# Side-chain edits to a nanobody against a BON domain-containing protein

The target is a BON domain-containing protein from Paraburkholderia.

Target sequence: MTASSAKTIKAYNRKLRRDVLQALAKSHQLDSQQTISVRVSGGAVTLTGWVSSADQVDKAGAIAQSVPGVKSVNNKIGVSIPR

Starting nanobody, numbered sequentially along the chain: QVQLVESGGGLVQAGGSLRLSCAVSGRLSSDSWVGWFRQAPGKEREFVATISWSGGETLYADSVKGRFTISRDTAKNMVFLQMNSLKIEDTALYYCAVLRIDPRGDHLRIRGLGYWGQGTQVTVSS

Predicted complex (target, then binder):
Amino acid sequence: MTASSAKTIKAYNRKLRRDVLQALAKSHQLDSQQTISVRVSGGAVTLTGWVSSADQVDKAGAIAQSVPGVKSVNNKIGVSIPR
Amino acid sequence: QVQLVESGGGLVQAGGSLRLSCAVSGRLSSDSWVGWFRQAPGKEREFVATISWSGGETLYADSVKGRFTISRDTAKNMVFLQMNSLKIEDTALYYCAVLRIDPRGDHLRIRGLGYWGQGTQVTVSS
Repeated sequence: MTASSAKTIKAYNRKLRRDVLQALAKSHQLDSQQTISVRVSGGAVTLTGWVSSADQVDKAGAIAQSVPGVKSVNNKIGVSIPR
Repeated sequence: QVQLVESGGGLVQAGGSLRLSCAVSGRLSSDSWVGWFRQAPGKEREFVATISWSGGETLYADSVKGRFTISRDTAKNMVFLQMNSLKIEDTALYYCAVLRIDPRGDHLRIRGLGYWGQGTQVTVSS
């Protein structure tokens, strides 16, 4: 892998990360969008952070999977419930 | 590596009682919690109750406080949900799960929700 190829891979990962974040932010099914973090490596997406219900964990995973270029989703989002 | 199997669901009259069981296969760490969630048709899956494996500390959703009791038997590697004074609104598919819980502060924070089994159905009739 050349230095130019490494730069292209990094740019690809940054674009995919932004696309996933944008898809999550546009969804009306999620109420804690600013607390979801996205990490991308080679089409593999990892989600972390917090949502308000267990179904939103699944919804966030499905949204991320729907983004073109995403090959897999490792969904590590947790649920945060007010007390 | 840890597997959970729910059982004990069924049809029960409003006002009645039912006891759900969660059989845990494999080892739970001392900082694990086991909890119950439920999902009624057309609704989001919601937290019901959870118990600390090592310490036996319990937490309940407001909607079930005073009616449901979670317990554990560490010798049998089981968790139970005793449901009393059942209401039609308790009708749901009930799931157990191994959880990572941070109970501090003004939020209950729950991780470990990546897998859902088949659950056990509870149907409360009038």

All structures and binding effects are predictions drawn from modelled interfaces, and none is measured.

## CDR3 and the target's C-terminal strand

The first round puts leucine in place of Pro103, a residue of the binder's CDR3 loop whose backbone hydrogen-bonds to target Arg83. The edit makes for an essentially unchanged binder in the prediction, and the starting design remains the parent sequence. Leucine keeps the hydrogen bond, which evidently does not need the proline ring.

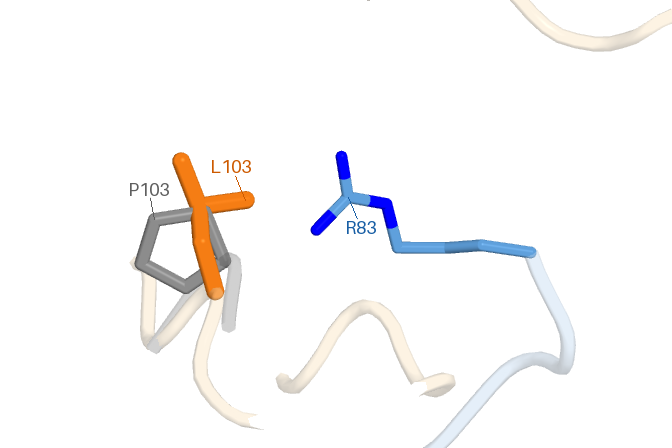
Leucine in place of Pro103 near target Arg83, with the old side chain gray, the new one orange and target residues blue. Dashes in these pictures mark polar contacts in a single prediction; only those that persist from model to model count as bonds in the text.

Valine next takes the place of the binder's Arg111, which lies against target Trp50. The edit weakens predicted binding and is dropped. The variant cannot be placed reliably on the target, so its contacts are unknown. Arginine can lay its long chain and charged tip over an aromatic ring, and valine is probably too short to do likewise.

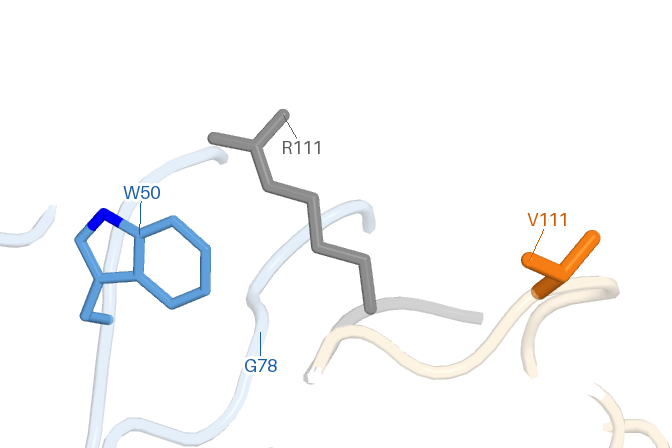
Valine in place of Arg111, overlaid on the earlier pose, with target Trp50 and Gly78.

The binder is then altered by isoleucine in place of His107, which rests against target Ser80, Ile81 and Pro82. Its predicted grip is greatly loosened, and the parent sequence stands. No dependable pose emerges. A flat, polar ring may fit along this stretch of strand in a way that a branched aliphatic side chain cannot.

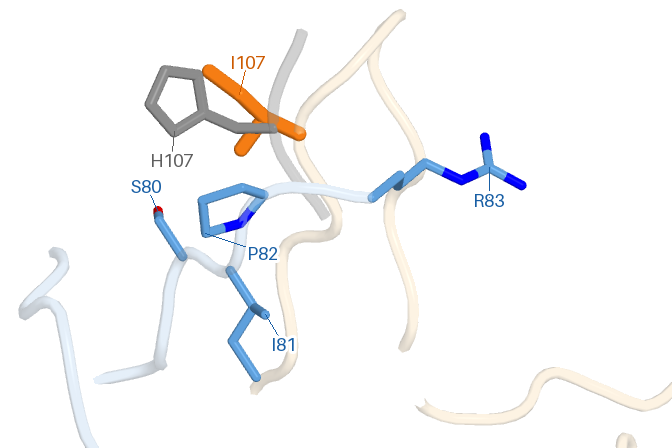
Isoleucine in place of His107, with target Ser80, Ile81, Pro82 and Arg83.

The binder's Arg109 contacts target Trp50 and Ser80 and hydrogen-bonds to the serine. Under leucine in its place, predicted binding is worse, and the edit is discarded. The binding arrangement is uncertain, but leucine lacks both arginine's reach and its hydrogen-bonding tip, and either could matter.

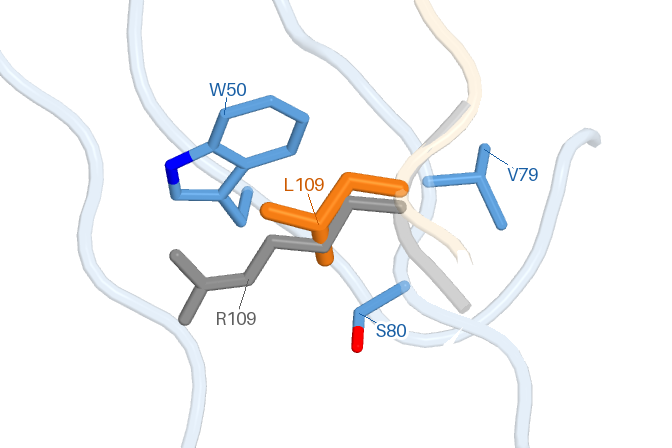
Leucine in place of Arg109, with target Trp50, Val79 and Ser80.

Modelled next is isoleucine in place of the binder's Arg104, which only grazes target Arg83. It appears to impair binding and is not kept. Isoleucine finds no lasting contact. Although binder Ile110 gains contact with target Ile81, Pro103 loses its hydrogen bond to target Arg83, and His107 leaves target Ser80. The cost therefore seems indirect, arising from a shift in the loop.

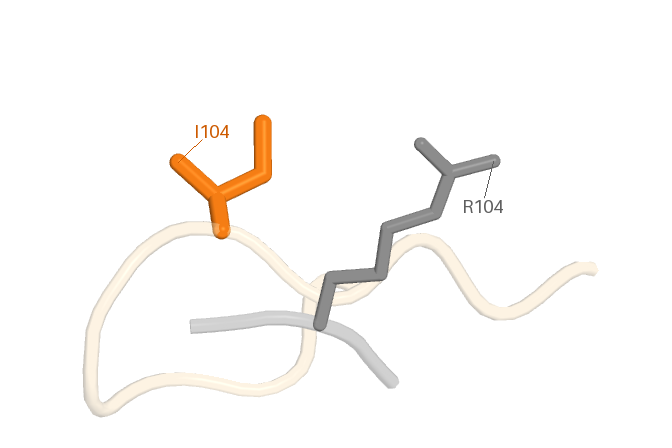
Isoleucine in place of Arg104, with the earlier binder overlaid on the new pose.

The following round combines glutamate in place of Leu108, isoleucine in place of Arg109 and phenylalanine in place of Leu113. In the parent sequence, Leu108 pairs backbone to backbone with target Ile81, Arg109 engages target Trp50 and Ser80, and Leu113 touches target Val79. The set makes for a far worse predicted binder and is rejected. No trustworthy pose is found. Losing Arg109 plausibly contributes, but the three effects cannot be separated.

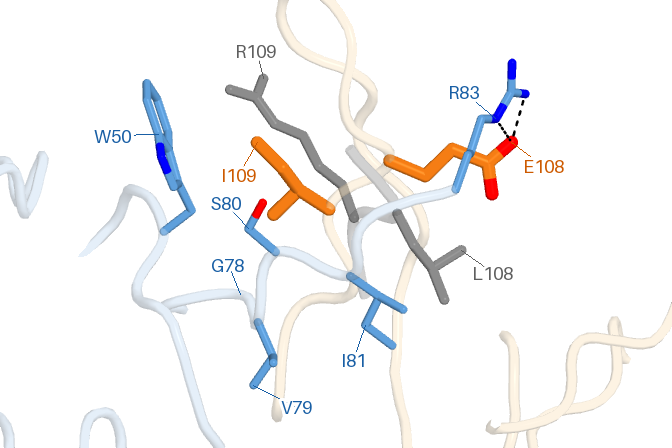
Isoleucine in place of Arg109 and glutamate in place of Leu108, with target residues including Trp50, Ser80 and Ile81.

## CDR3 and the neighbouring loops

Serine in place of Trp33, serine in place of Arg104 and isoleucine in place of Leu108 arrive together. The binder's Trp33, in CDR1, has no lasting target contact, Arg104 brushes target Arg83, and Leu108 pairs with the backbone of target Ile81. The combination strengthens predicted binding and becomes the parent sequence.

Ile108 preserves the pairing and adds contact with target Arg83, while Ser33 stays clear of the target and Ser104 remains marginal. Binder Asp102 gains contact with target Trp50, and Pro103 gives up its hydrogen bond. Isoleucine's branched shape suits a strand, and removing Arg104 may ease repulsion from target Arg83, but no edit can be credited alone.

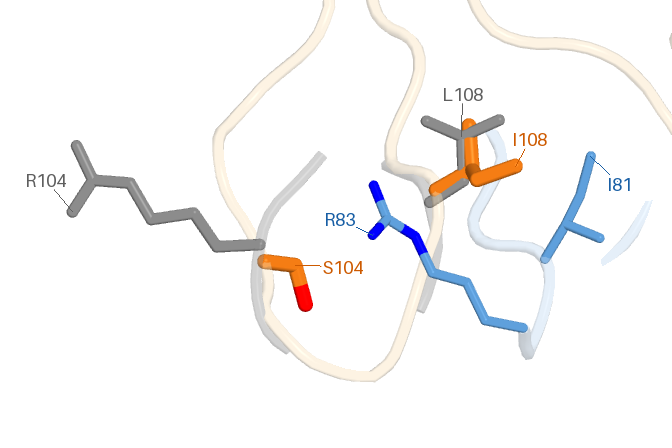
Isoleucine in place of Leu108 and serine in place of Arg104, with target Ile81 and Arg83.

The binder is next altered by phenylalanine in place of Leu113, which now lightly touches target Ala54 and Val79. Its modelled grip is loosened, so leucine stays. The ring reaches target Ala54, Val57, Gly78 and Val79, and binder Arg45 also meets target Ala54, but Asp102 loses its contact with target Trp50. The added bulk may displace the loop, so that a broader local contact yields no net gain.

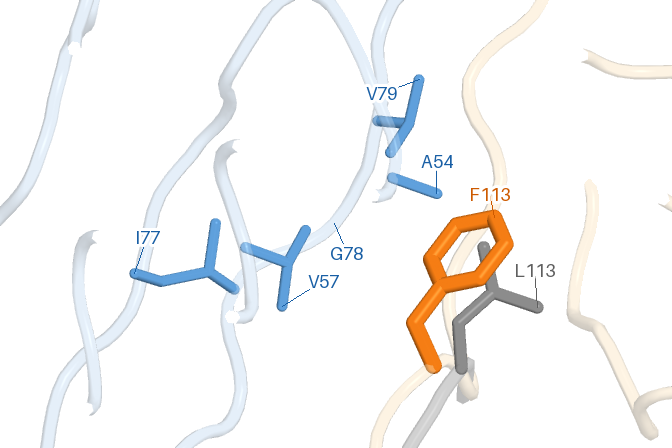
Phenylalanine in place of Leu113, with target Ala54, Val57, Ile77, Gly78 and Val79.

Another round brings isoleucine in place of Leu59, aspartate in place of Arg109 and leucine in place of Ile110. The binder's Leu59, in CDR2, grazes target Arg83, Arg109 lies against target Trp50 and Ser80, and Ile110 pairs with the backbone of target Val79. Under these edits, predicted binding is far worse, and none is retained. The model settles on no reliable pose. The charge reversal at 109 is the most drastic change chemically, though its share of the loss is unknown.

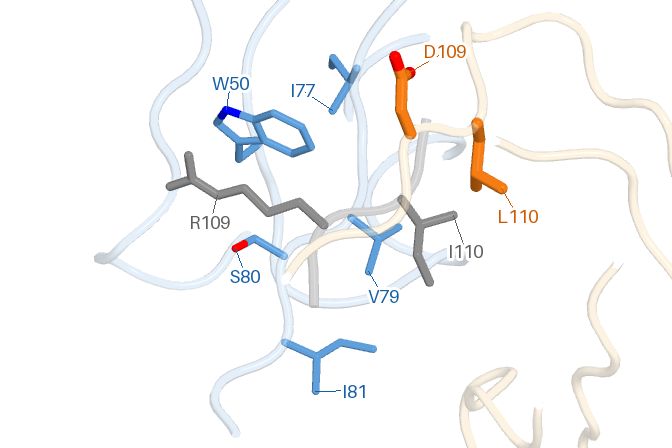
Leucine in place of Ile110 and aspartate in place of Arg109, overlaid on the earlier pose, with target residues including Trp50, Val79 and Ser80.

The next model has proline in place of the binder's Gly105, a residue in only faint contact with target Arg83. The edit appears to enhance binding and joins the parent sequence. Proline itself hardly meets the target, but binder His107 gains a backbone hydrogen bond to target Arg83. Exchanging the most flexible residue for the most constrained probably steadies the loop in a shape suited to binding.

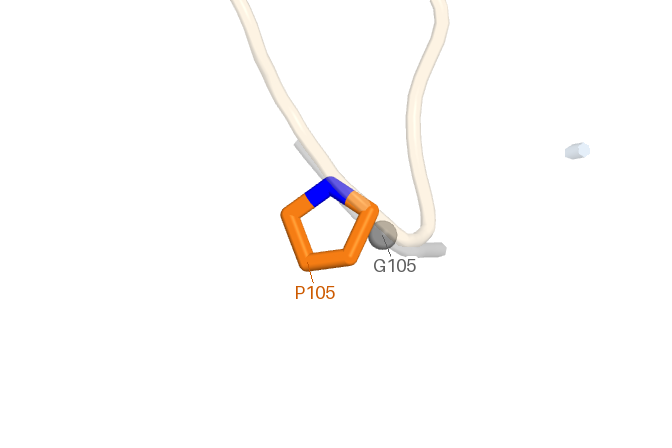
Proline in place of Gly105, with no target residue near enough to be drawn.

## The surface around target Trp50 and Ser80

Aspartate is put in place of the binder's Arg111, the residue lying against target Trp50. This makes for a far worse predicted binder, and arginine is retained. The pose is too uncertain to interpret. Like valine, aspartate is short, and its negative charge is also a poor partner for an electron-rich ring face, which may add to the penalty.

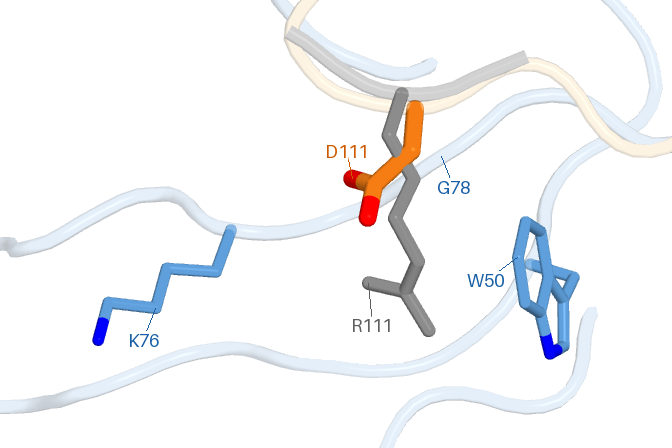
Aspartate in place of Arg111, with target Trp50, Lys76 and Gly78.

Proline in place of Leu59, phenylalanine in place of His107 and lysine in place of Ile110 are tried together. The binder's Leu59 skims target Arg83, His107 lines target Ser80 to Pro82 and bonds to Arg83, and Ile110 pairs with target Val79. The edits greatly weaken predicted binding and are abandoned. With no credible pose, the cause stays open. Proline could disturb the CDR2 backbone, while the other edits both alter residues on the paired strand.

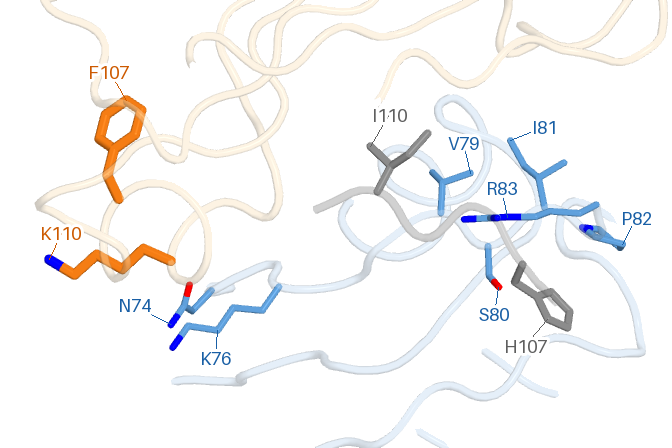
Phenylalanine in place of His107 and lysine in place of Ile110, overlaid on the earlier pose, with target residues including Val79 to Arg83.

The binder is again altered by isoleucine in place of His107, which in this parent sequence both lines target Ser80 to Pro82 and bonds through its backbone to target Arg83. The predicted grip is greatly loosened, and histidine stays. Of these partners isoleucine keeps only Ser80, and binder Arg109 loses its hydrogen bond to that serine. Framework Arg45 gains contact with target Asp55 and a salt bridge to target Asp58, without making up the loss. Histidine thus seems to position its neighbours as well as make its own contacts.

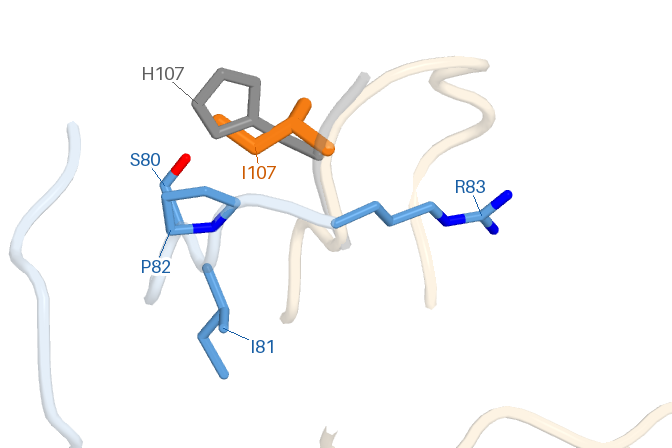
Isoleucine in place of His107, shown with target Ser80 through Arg83.

The next round combines glutamate in place of Pro105, tryptophan in place of His107 and aspartate in place of Arg109. The binder's Pro105 sits at the edge of target Arg83, His107 spans target Ser80 to Arg83, and Arg109 engages target Trp50 and Ser80. Under this combination, computed binding is far worse, and the parent sequence is unchanged. The variant has no dependable placement. It removes a likely loop constraint and two contacting side chains at once, any of which could contribute.

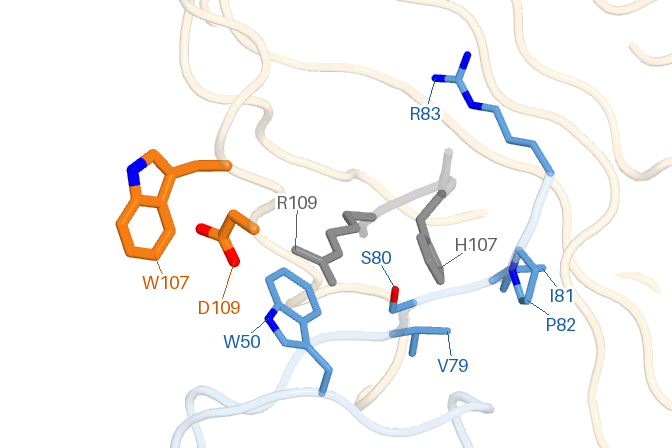
Tryptophan in place of His107 and aspartate in place of Arg109, overlaid on the earlier pose, with target Trp50 and Val79 to Arg83.

## Target Arg83 and the adjoining strand

Lysine is modelled in place of the binder's Asp106, which pairs backbone to backbone with target Arg83. It appears to leave binding about the same and is not adopted. The pairing survives, while binder Arg45 gains contact with target Asp55 and His107 loses contact with target Ser80. Tolerance of a charge reversal suggests that position 106 contributes mainly its backbone.

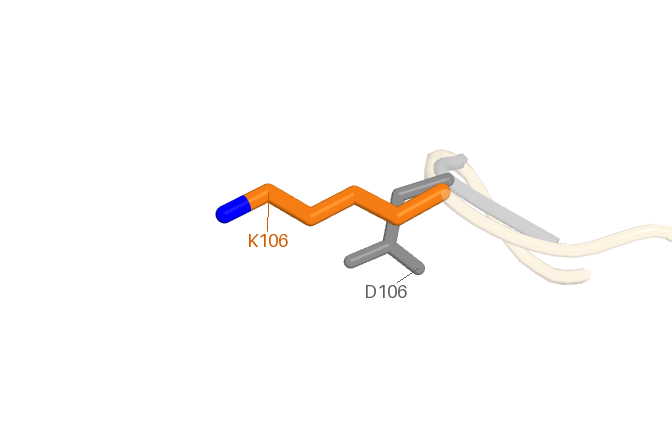
Lysine in place of Asp106, with no target residue close enough to appear.

Asparagine then takes the place of the binder's Leu59, on the fringe of target Arg83. It makes for a virtually unchanged predicted binder, and leucine remains. Asparagine does hydrogen-bond to target Arg83, but such a bond, if exposed, may do little more than replace one with water.

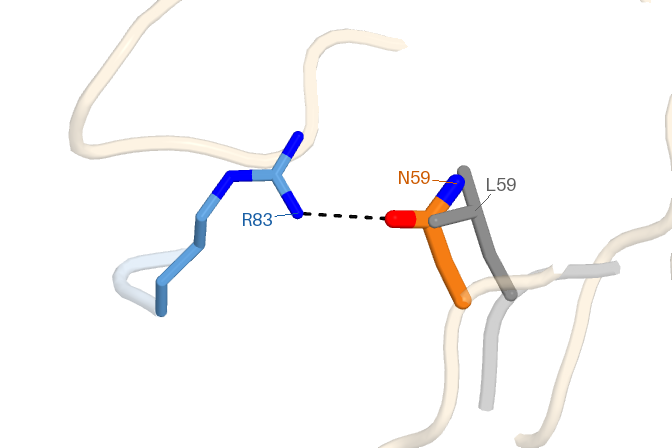
Asparagine in place of Leu59, with target Arg83.

Phenylalanine is put in place of the binder's Arg109, which touches target Trp50 and hydrogen-bonds to target Ser80. The edit weakens predicted binding and is set aside. The ring still contacts both residues but cannot make that bond, and binder His107 loses its contact with target Ser80 and its bond to target Arg83. Together with the leucine result, this suggests that hydrophobic contact alone is insufficient here.

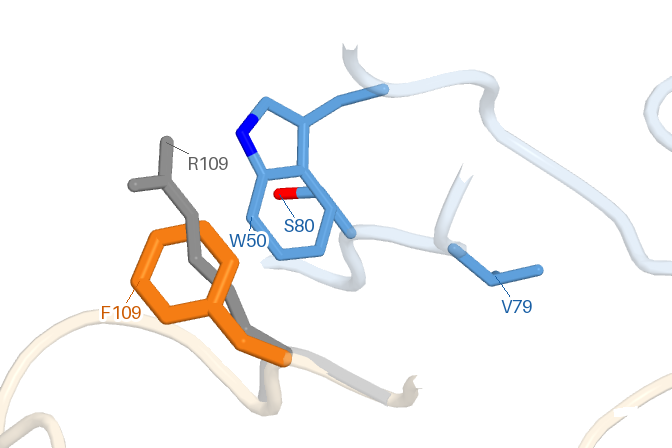
Phenylalanine in place of Arg109, with target Trp50, Val79 and Ser80.

The binder is altered by tyrosine in place of Asp102, glutamate in place of His107 and tryptophan in place of Ile108. Asp102 now only brushes target Trp50, His107 spans target Ser80 to Arg83, and Ile108 pairs with target Ile81 and leans on target Arg83. The predicted grip is greatly loosened, and the edits are discarded. No reliable pose is obtained. Losing histidine could account for much of this, though crowding by the new rings cannot be excluded.

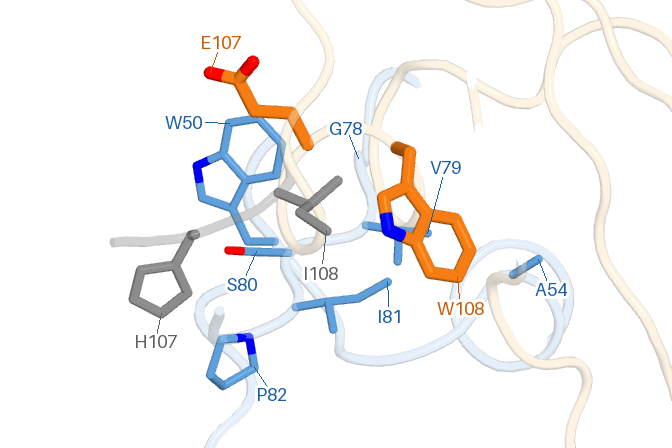
Glutamate in place of His107 and tryptophan in place of Ile108, overlaid on the earlier pose, with target residues including Trp50 and Ser80 to Pro82.

## The interface as a whole

The best design carries serine in place of Trp33 and Arg104, proline in place of Gly105 and isoleucine in place of Leu108. It is predicted to bind far better than the starting nanobody, with moderate confidence in the modelled interface.

Final sequence: QVQLVESGGGLVQAGGSLRLSCAVSGRLSSDSSVGWFRQAPGKEREFVATISWSGGETLYADSVKGRFTISRDTAKNMVFLQMNSLKIEDTALYYCAVLRIDPSPDHIRIRGLGYWGQGTQVTVSS

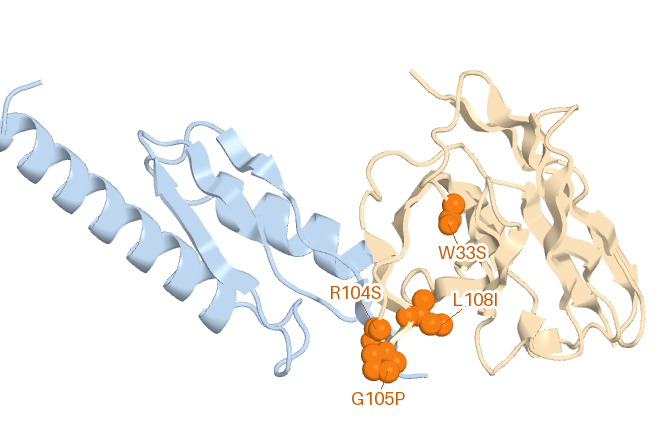
The whole final complex, with the target pale blue, the binder pale orange and side chains that differ from the start as orange spheres.

The predictions favor a CDR3 that runs alongside the target's C-terminal strand, with the backbones of binder Asp106, Ile108 and Ile110 paired to target Arg83, Ile81 and Val79. The backbones of Ser104 and His107 also bond to target Arg83. The framework supplies further contacts that no edit tests: Gln39 and Arg45 bond to target Asp55, while Phe47 and Trp116 rest against target Ile81 and Ala54. Binder Glu44 bonds to target Ser53 and forms a salt bridge with target Lys59, although it lies near the like charge of target Asp55.

Among side chains, the predictions favor histidine at 107 along target Ser80 to Pro82, arginine at 109 to reach target Trp50 and bond to Ser80, and arginine at 111 against the same tryptophan. Proline at 105 is preferred to glycine, and isoleucine at 108 and the serines at 33 and 104 are supported only as a group. Positions 59, 103 and 106 each tolerate the single edit tried, without gain. The changes to avoid are isoleucine at 104 or 107, hydrophobic replacements for Arg109, short or acidic side chains at 111 and aromatic bulk at 113.